The target is a DUF951 domain-containing protein from Eubacteriales.

Target sequence: MNASFFLYPFEAGDMVTLRKQHPCGGTKWTLIRVAGDVTMRCQTCGRRMVLKRSALEKSCKAVDKKEDTEQIKD

Starting minibinder sequence: LMMLIRRILILLRRATRAMLNEDNRRYYRIAMEIHRLIGELERLSGGSLARTVARLWEMEDRLFTEWFNRIVEQEDREERAGRRGGANQ

Predicted starting complex, target first:
């Protein structure tokens, strides 16, 4: 048993921390588009990756919702 | 700058081999170097090699995506095979 993100309602604008590092050293990604697949952009270097939703669910360590990143201005 | 491009291409081949051999520590080490060198090429060329730099970034992106999918599938397979999470030992 682990802290699964099974069926987590990922939304564009969320920031996810993944269990694996990008080659730039970063682990945090901003979700750009959430559909059947999830497009995300590395916070450290800006490169994009597309994961299946299930792969994101299994590799996600933490989610910071837009509201947790002070999205209250808009 | 040709020598830097050649080195990046060699490292891409080596990182691919490490991925296929499931040597994740070696893969990461090489992948980080590839990332650094492409960034250096981009800086040193001052935009004069924009197409080449873009192609090298795309190759790195594809390799990392493939590696990521492999490691997720490997971990998923291991989870299913070890239902009790290793409690047996």

All structures here are computed, and every effect on binding is a prediction that no experiment has tested.

## Variant 1: E60H and N69S

Both mutations lie on binder helix 3, where E60 grazes target P23 and N69 grazes target L51. The modelled interaction gets much stronger, and this variant becomes the parent, the design on which further mutations are made.

H60 rests against target P23, while S69 makes no lasting contact. A histidine ring may suit the proline's nonpolar surface better than a carboxylate does, but the gain cannot be assigned to either mutation alone.

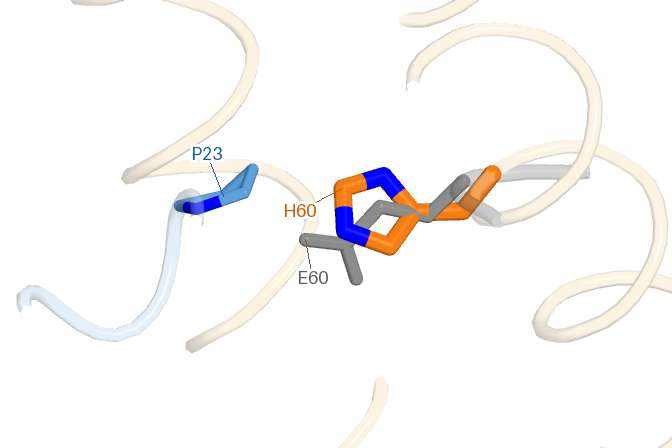
E60H beside target P23, with the old side chain in gray, the new one in orange and the target in blue. Only one of the repeated predictions is pictured each time, with dashes for its possible hydrogen bonds; only those that persist from model to model count as bonds in the text.

## Variant 2: W57K

Lysine replaces the helix 3 tryptophan that lies against target R47. The mutation is predicted to destabilize the complex, so W57 stays.

K57 still touches target R47, and binder H60 gains a hydrogen bond to that arginine. However, an aromatic ring is a good partner for a positive side chain, and putting a like charge there instead probably accounts for the loss.

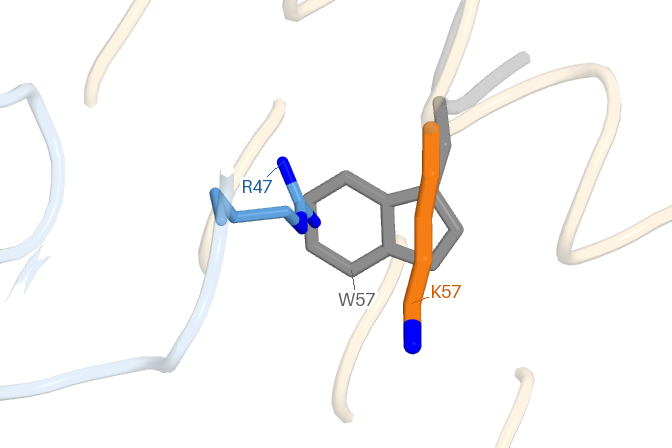
W57K next to target R47.

## Variant 3: D61N and D76Q

Two acidic residues on helix 3 become neutral amides. In the parent, D61 forms a salt bridge with target R47, and D76 both leans on target K58 and pairs with its charge. Together the mutations are computed to be highly unfavorable, and neither is kept.

N61 only brushes target R48, while Q76 stays against target K58 with a hydrogen bond. Binder E42 picks up a salt bridge to target R47, but binder F68 and V72 lose contact with target M49 and A55, respectively. Losing the original charge pairs is the likely cost, though each mutation's share is unknown.

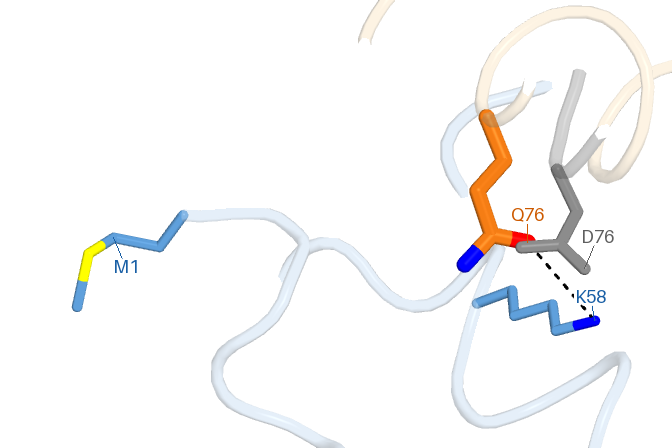
D76Q with target M1 and K58.

## Variant 4: F64M

F64, on helix 3, sits against target H22, P23, W29 and M49. With methionine in its place, the modelled interaction gets much weaker, and the parent is unchanged.

M64 keeps target H22 and P23 but no longer reaches W29 or M49, and binder D76 loses its packing against target K58. Hydrophobic character alone seems insufficient here: a flexible chain may not span the target's loop and strands as the flat phenyl ring does.

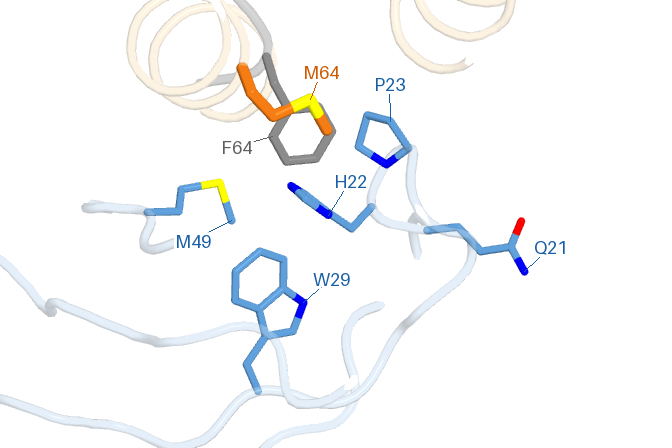
F64M among target Q21, H22, P23, W29 and M49.

## Variant 5: I71Q

This mutation puts a polar amide on helix 3 where isoleucine leans on target K20. The predicted stability of the complex is essentially unchanged, and the parent keeps I71.

Q71 has no persistent partner on the target. The isoleucine's contact with the lysine therefore appears to contribute little.

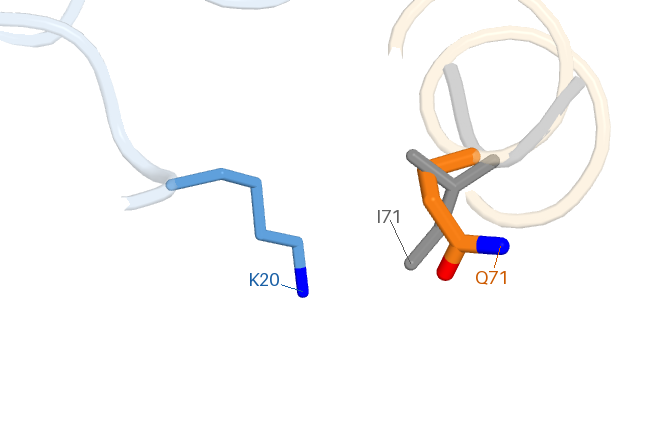
I71Q near target K20.

## Variant 6: V72E

V72, on helix 3, nestles against A55 and K58 of a target helix. Glutamate at this position is predicted to destabilize the complex severely and is not carried forward.

E72 touches the same residues without forming a salt bridge to the lysine, and binder D76 no longer packs against target K58. A plausible reason is that the carboxylate gives up water in a spot suited to a small nonpolar group and gets no charge pairing in return.

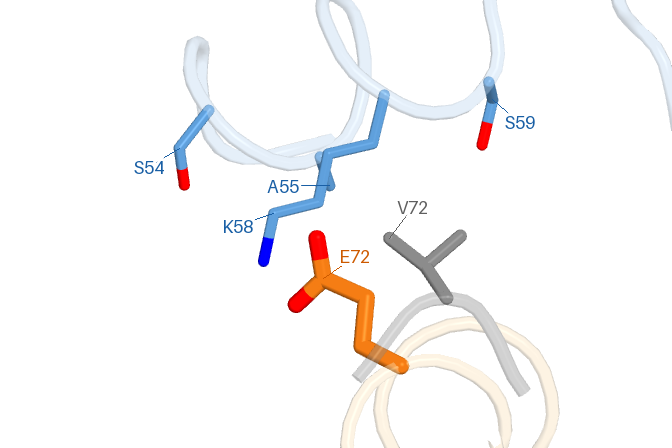
V72E facing target S54, A55, K58 and S59.

## Variant 7: F64W and D76E

Both side chains grow while keeping their chemical class. F64 contacts target H22, P23, W29 and M49, and D76 lies against target K58 in a salt bridge. The modelled interaction gets weaker, so the parent stands.

E76 preserves both the packing and the salt bridge. W64 touches target Q21, H22 and P23 but gives up W29 and M49, and binder Y28 loses its packing against target H22 and P23. These shifts suggest that the larger ring fits poorly, although a cost from D76E cannot be excluded.

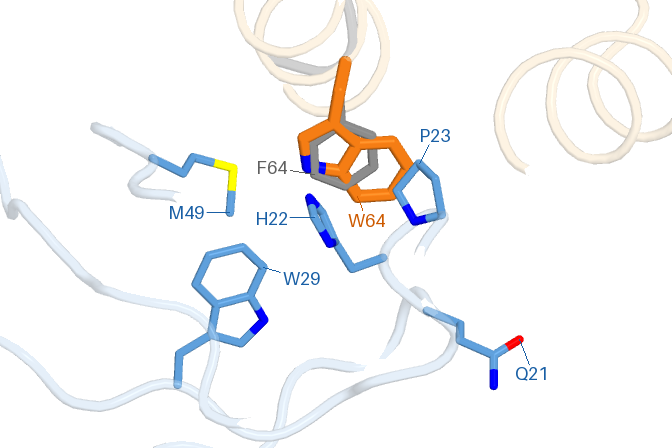
F64W with target Q21, H22, P23, W29 and M49.

## Variant 8: F64D

A short, charged aspartate replaces the ring that meets target H22, P23, W29 and M49. The mutation is computed to be strongly unfavorable and is dropped.

The model cannot place this variant with confidence, so its contacts cannot be described. On chemical grounds, aspartate would be expected to leave a gap and bring charge into a largely nonpolar patch.

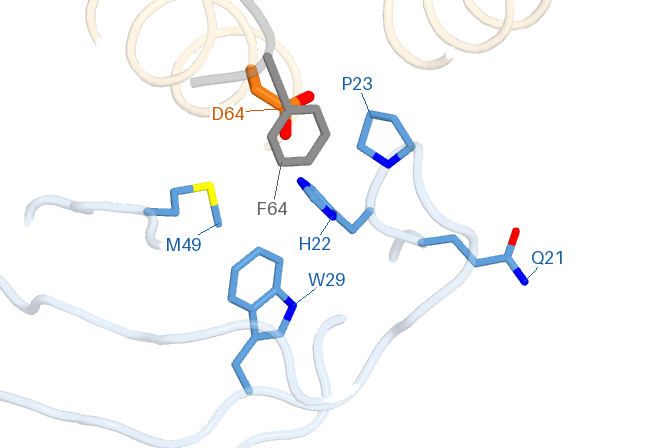
F64D with target Q21, H22, P23, W29 and M49.

## Variant 9: D61Q

Here D61, the salt-bridge partner of target R47, is mutated on its own. A large destabilization of the complex is predicted, and the aspartate stays.

Q61 lies against target H22 and R47 and forms hydrogen bonds to H22 and the backbone of R48, while binder F68 loses target M49. The new neutral contacts apparently cannot replace the charge pair. Variant 3 lost the same salt bridge and the same F68 contact, which supports a need for negative charge at position 61.

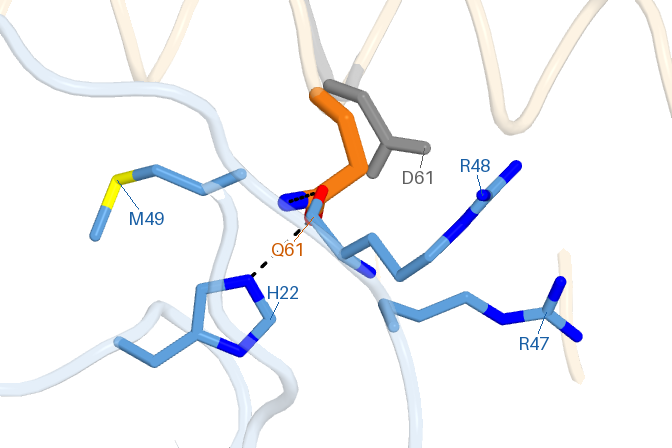
D61Q among target H22, R47, R48 and M49.

## Variant 10: S45A and W57K

W57K again removes the ring lying against target R47, now together with a mutation at helix 2 residue S45, which has no stable contact with the target. The modelled interaction becomes far weaker, and both mutations are set aside.

K57 still meets target R47, and A45 makes no lasting contact either. The drop is larger than with W57K alone, suggesting that S45A adds a cost in this combination. The interface contacts do not explain it.

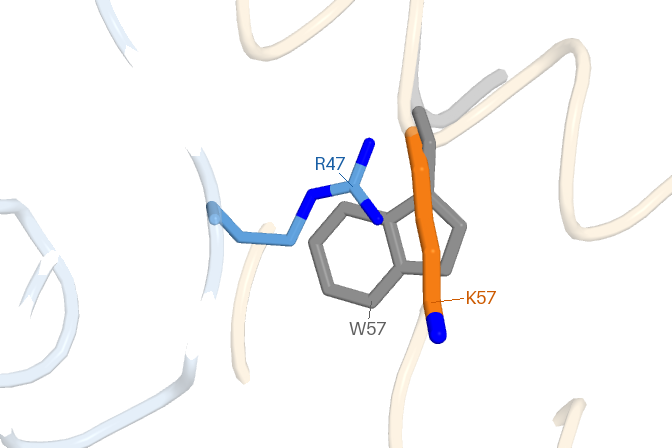
W57K beside target R47.

## Variant 11: E79R

This mutation reverses a charge on helix 3, where E79 only skims target M1 and N2. It is predicted to stabilize the complex, and R79 joins H60 and S69 in the new parent.

R79 forms no consistent contact with the target, so no direct interaction explains the gain. Removing the glutamate may improve longer-range electrostatics or favor the binder's own helix.

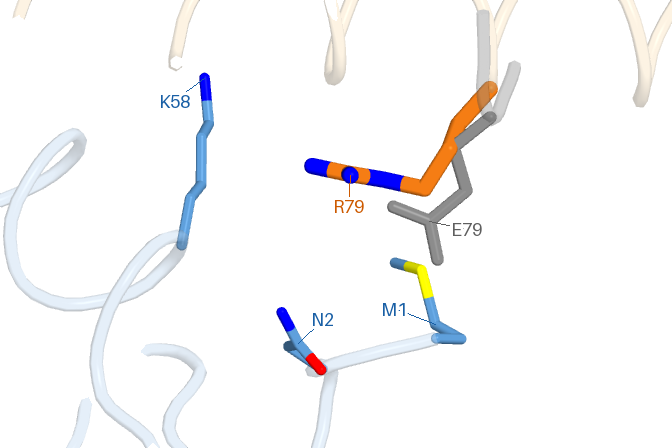
E79R with target M1, N2 and K58.

## Variant 12: F64I

In the current parent, F64 rests on target H22, P23 and M49. Swapping it for isoleucine is computed to be very unfavorable, and phenylalanine is retained.

I64 holds on to target H22 and P23 but misses M49. Farther along the helix, binder F68 loses target L51 and S59, and binder E73 loses a salt bridge to target K58. The shorter, branched side chain probably fails to fill the ring's space and may alter how helix 3 sits.

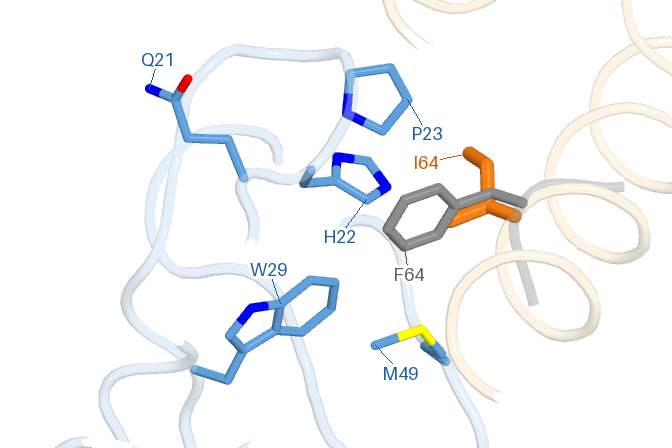
F64I among target Q21, H22, P23, W29 and M49.

## Variant 13: R79Y

Tyrosine replaces R79, which has no regular partner on the target. The modelled interaction is about as strong as before, and R79 remains in the parent.

Y79 lies against target M1, with no evident benefit. Since arginine and tyrosine fare alike, the gain in variant 11 may owe more to removing glutamate than to adding a positive charge.

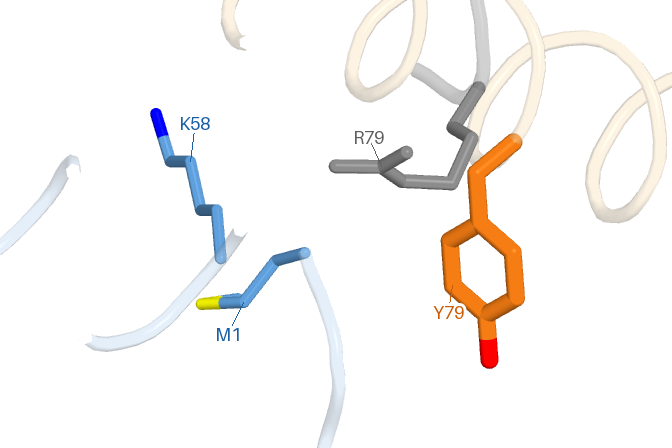
R79Y with target M1 and K58.

## Variant 14: I71D

The isoleucine resting against target K20 now becomes an acid. This is predicted to destabilize the complex, and the mutation is not kept.

D71 does form a salt bridge with target K20, so the contacts alone do not account for the loss. Aspartate is a poor helix former and would sit a turn from binder E75, another acid. Either cost could outweigh the new pairing, and neither applies to the tolerated glutamine.

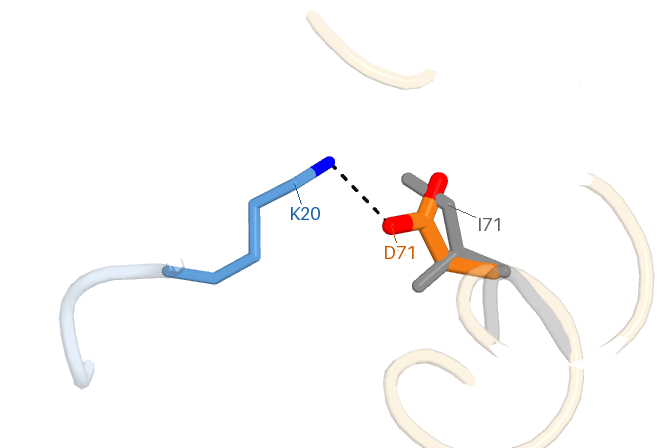
I71D next to target K20.

## Variant 15: S69H

S69, introduced on helix 3 in variant 1, makes only glancing contact with target L51 in the parent. With histidine there, the modelled interaction gets stronger, and this variant becomes the parent.

H69 settles against target L51 and K52 and forms a hydrogen bond to the K52 backbone. The ring probably helps by reaching a strand that serine is too short to engage well, enough to outweigh the loss of binder E73's salt bridge to target K58.

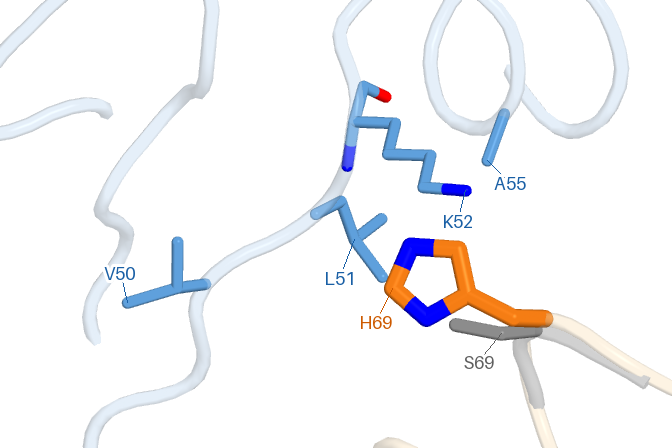
S69H alongside target V50, L51, K52 and A55.

## Variant 16: F68K

F68, on helix 3, is surrounded by target L18, K20, M49, L51 and S59. Lysine in its place is computed to be highly unfavorable, leaving the parent as it is.

K68 retains only target L51. Binder F64 and W67 gain contacts with target W29 and K20, respectively, but these do not compensate. The likely problem is a broad nonpolar contact exchanged for a positive charge near target K20.

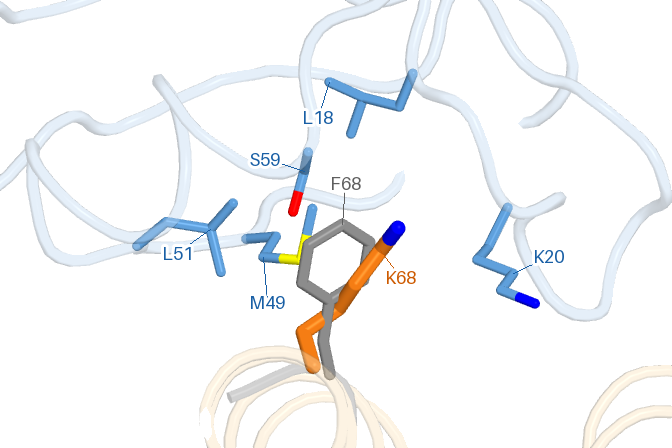
F68K among target L18, K20, M49, L51 and S59.

## The best design

Variant 15 is the best overall. It differs from the start by E60H, N69H (by way of serine) and E79R, and its modelled interaction is much stronger, with a confidently predicted interface.

Final sequence: LMMLIRRILILLRRATRAMLNEDNRRYYRIAMEIHRLIGELERLSGGSLARTVARLWEMHDRLFTEWFHRIVEQEDRERRAGRRGGANQ

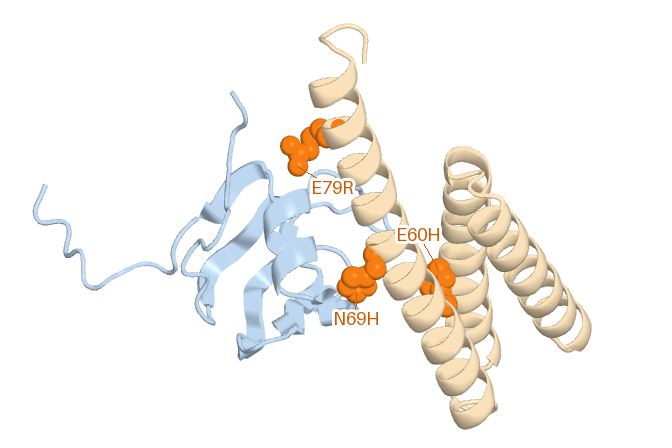
The final complex, with the target in pale blue, the binder in pale orange and the side chains changed from the start as orange spheres.

## What the predictions favor

The predictions favor a nonpolar ridge along binder helix 3. Position 64 prefers phenylalanine against target H22, P23 and M49, while F68 covers the patch around target L18, M49 and L51. A small nonpolar residue such as V72 suits target A55 and K58.

Beside this ridge, target R47 is best served by an acid at binder position 61 and an aromatic ring at 57. Histidine at 69 adds packing and a backbone hydrogen bond along the target strand at L51 and K52. Binder H60 joins Y28, A31, M32 and H35 of helix 2 around target P23, and binder E75 and D76 pair with target K20 and K58, though no variant isolates these contributions. There is more freedom at binder position 71, which accepts isoleucine or glutamine, and at 79, which accepts arginine or tyrosine.

In the binder, the models argue against aspartate at 64 or 71, lysine at 57 or 68, glutamate at 72 or 79, and a neutral amide at 61. Even methionine and isoleucine are poor substitutes for F64, while F64W and S45A are suspect from paired mutations only. An added hydrogen bond or salt bridge does not by itself mean stronger predicted binding, as D61Q and I71D show.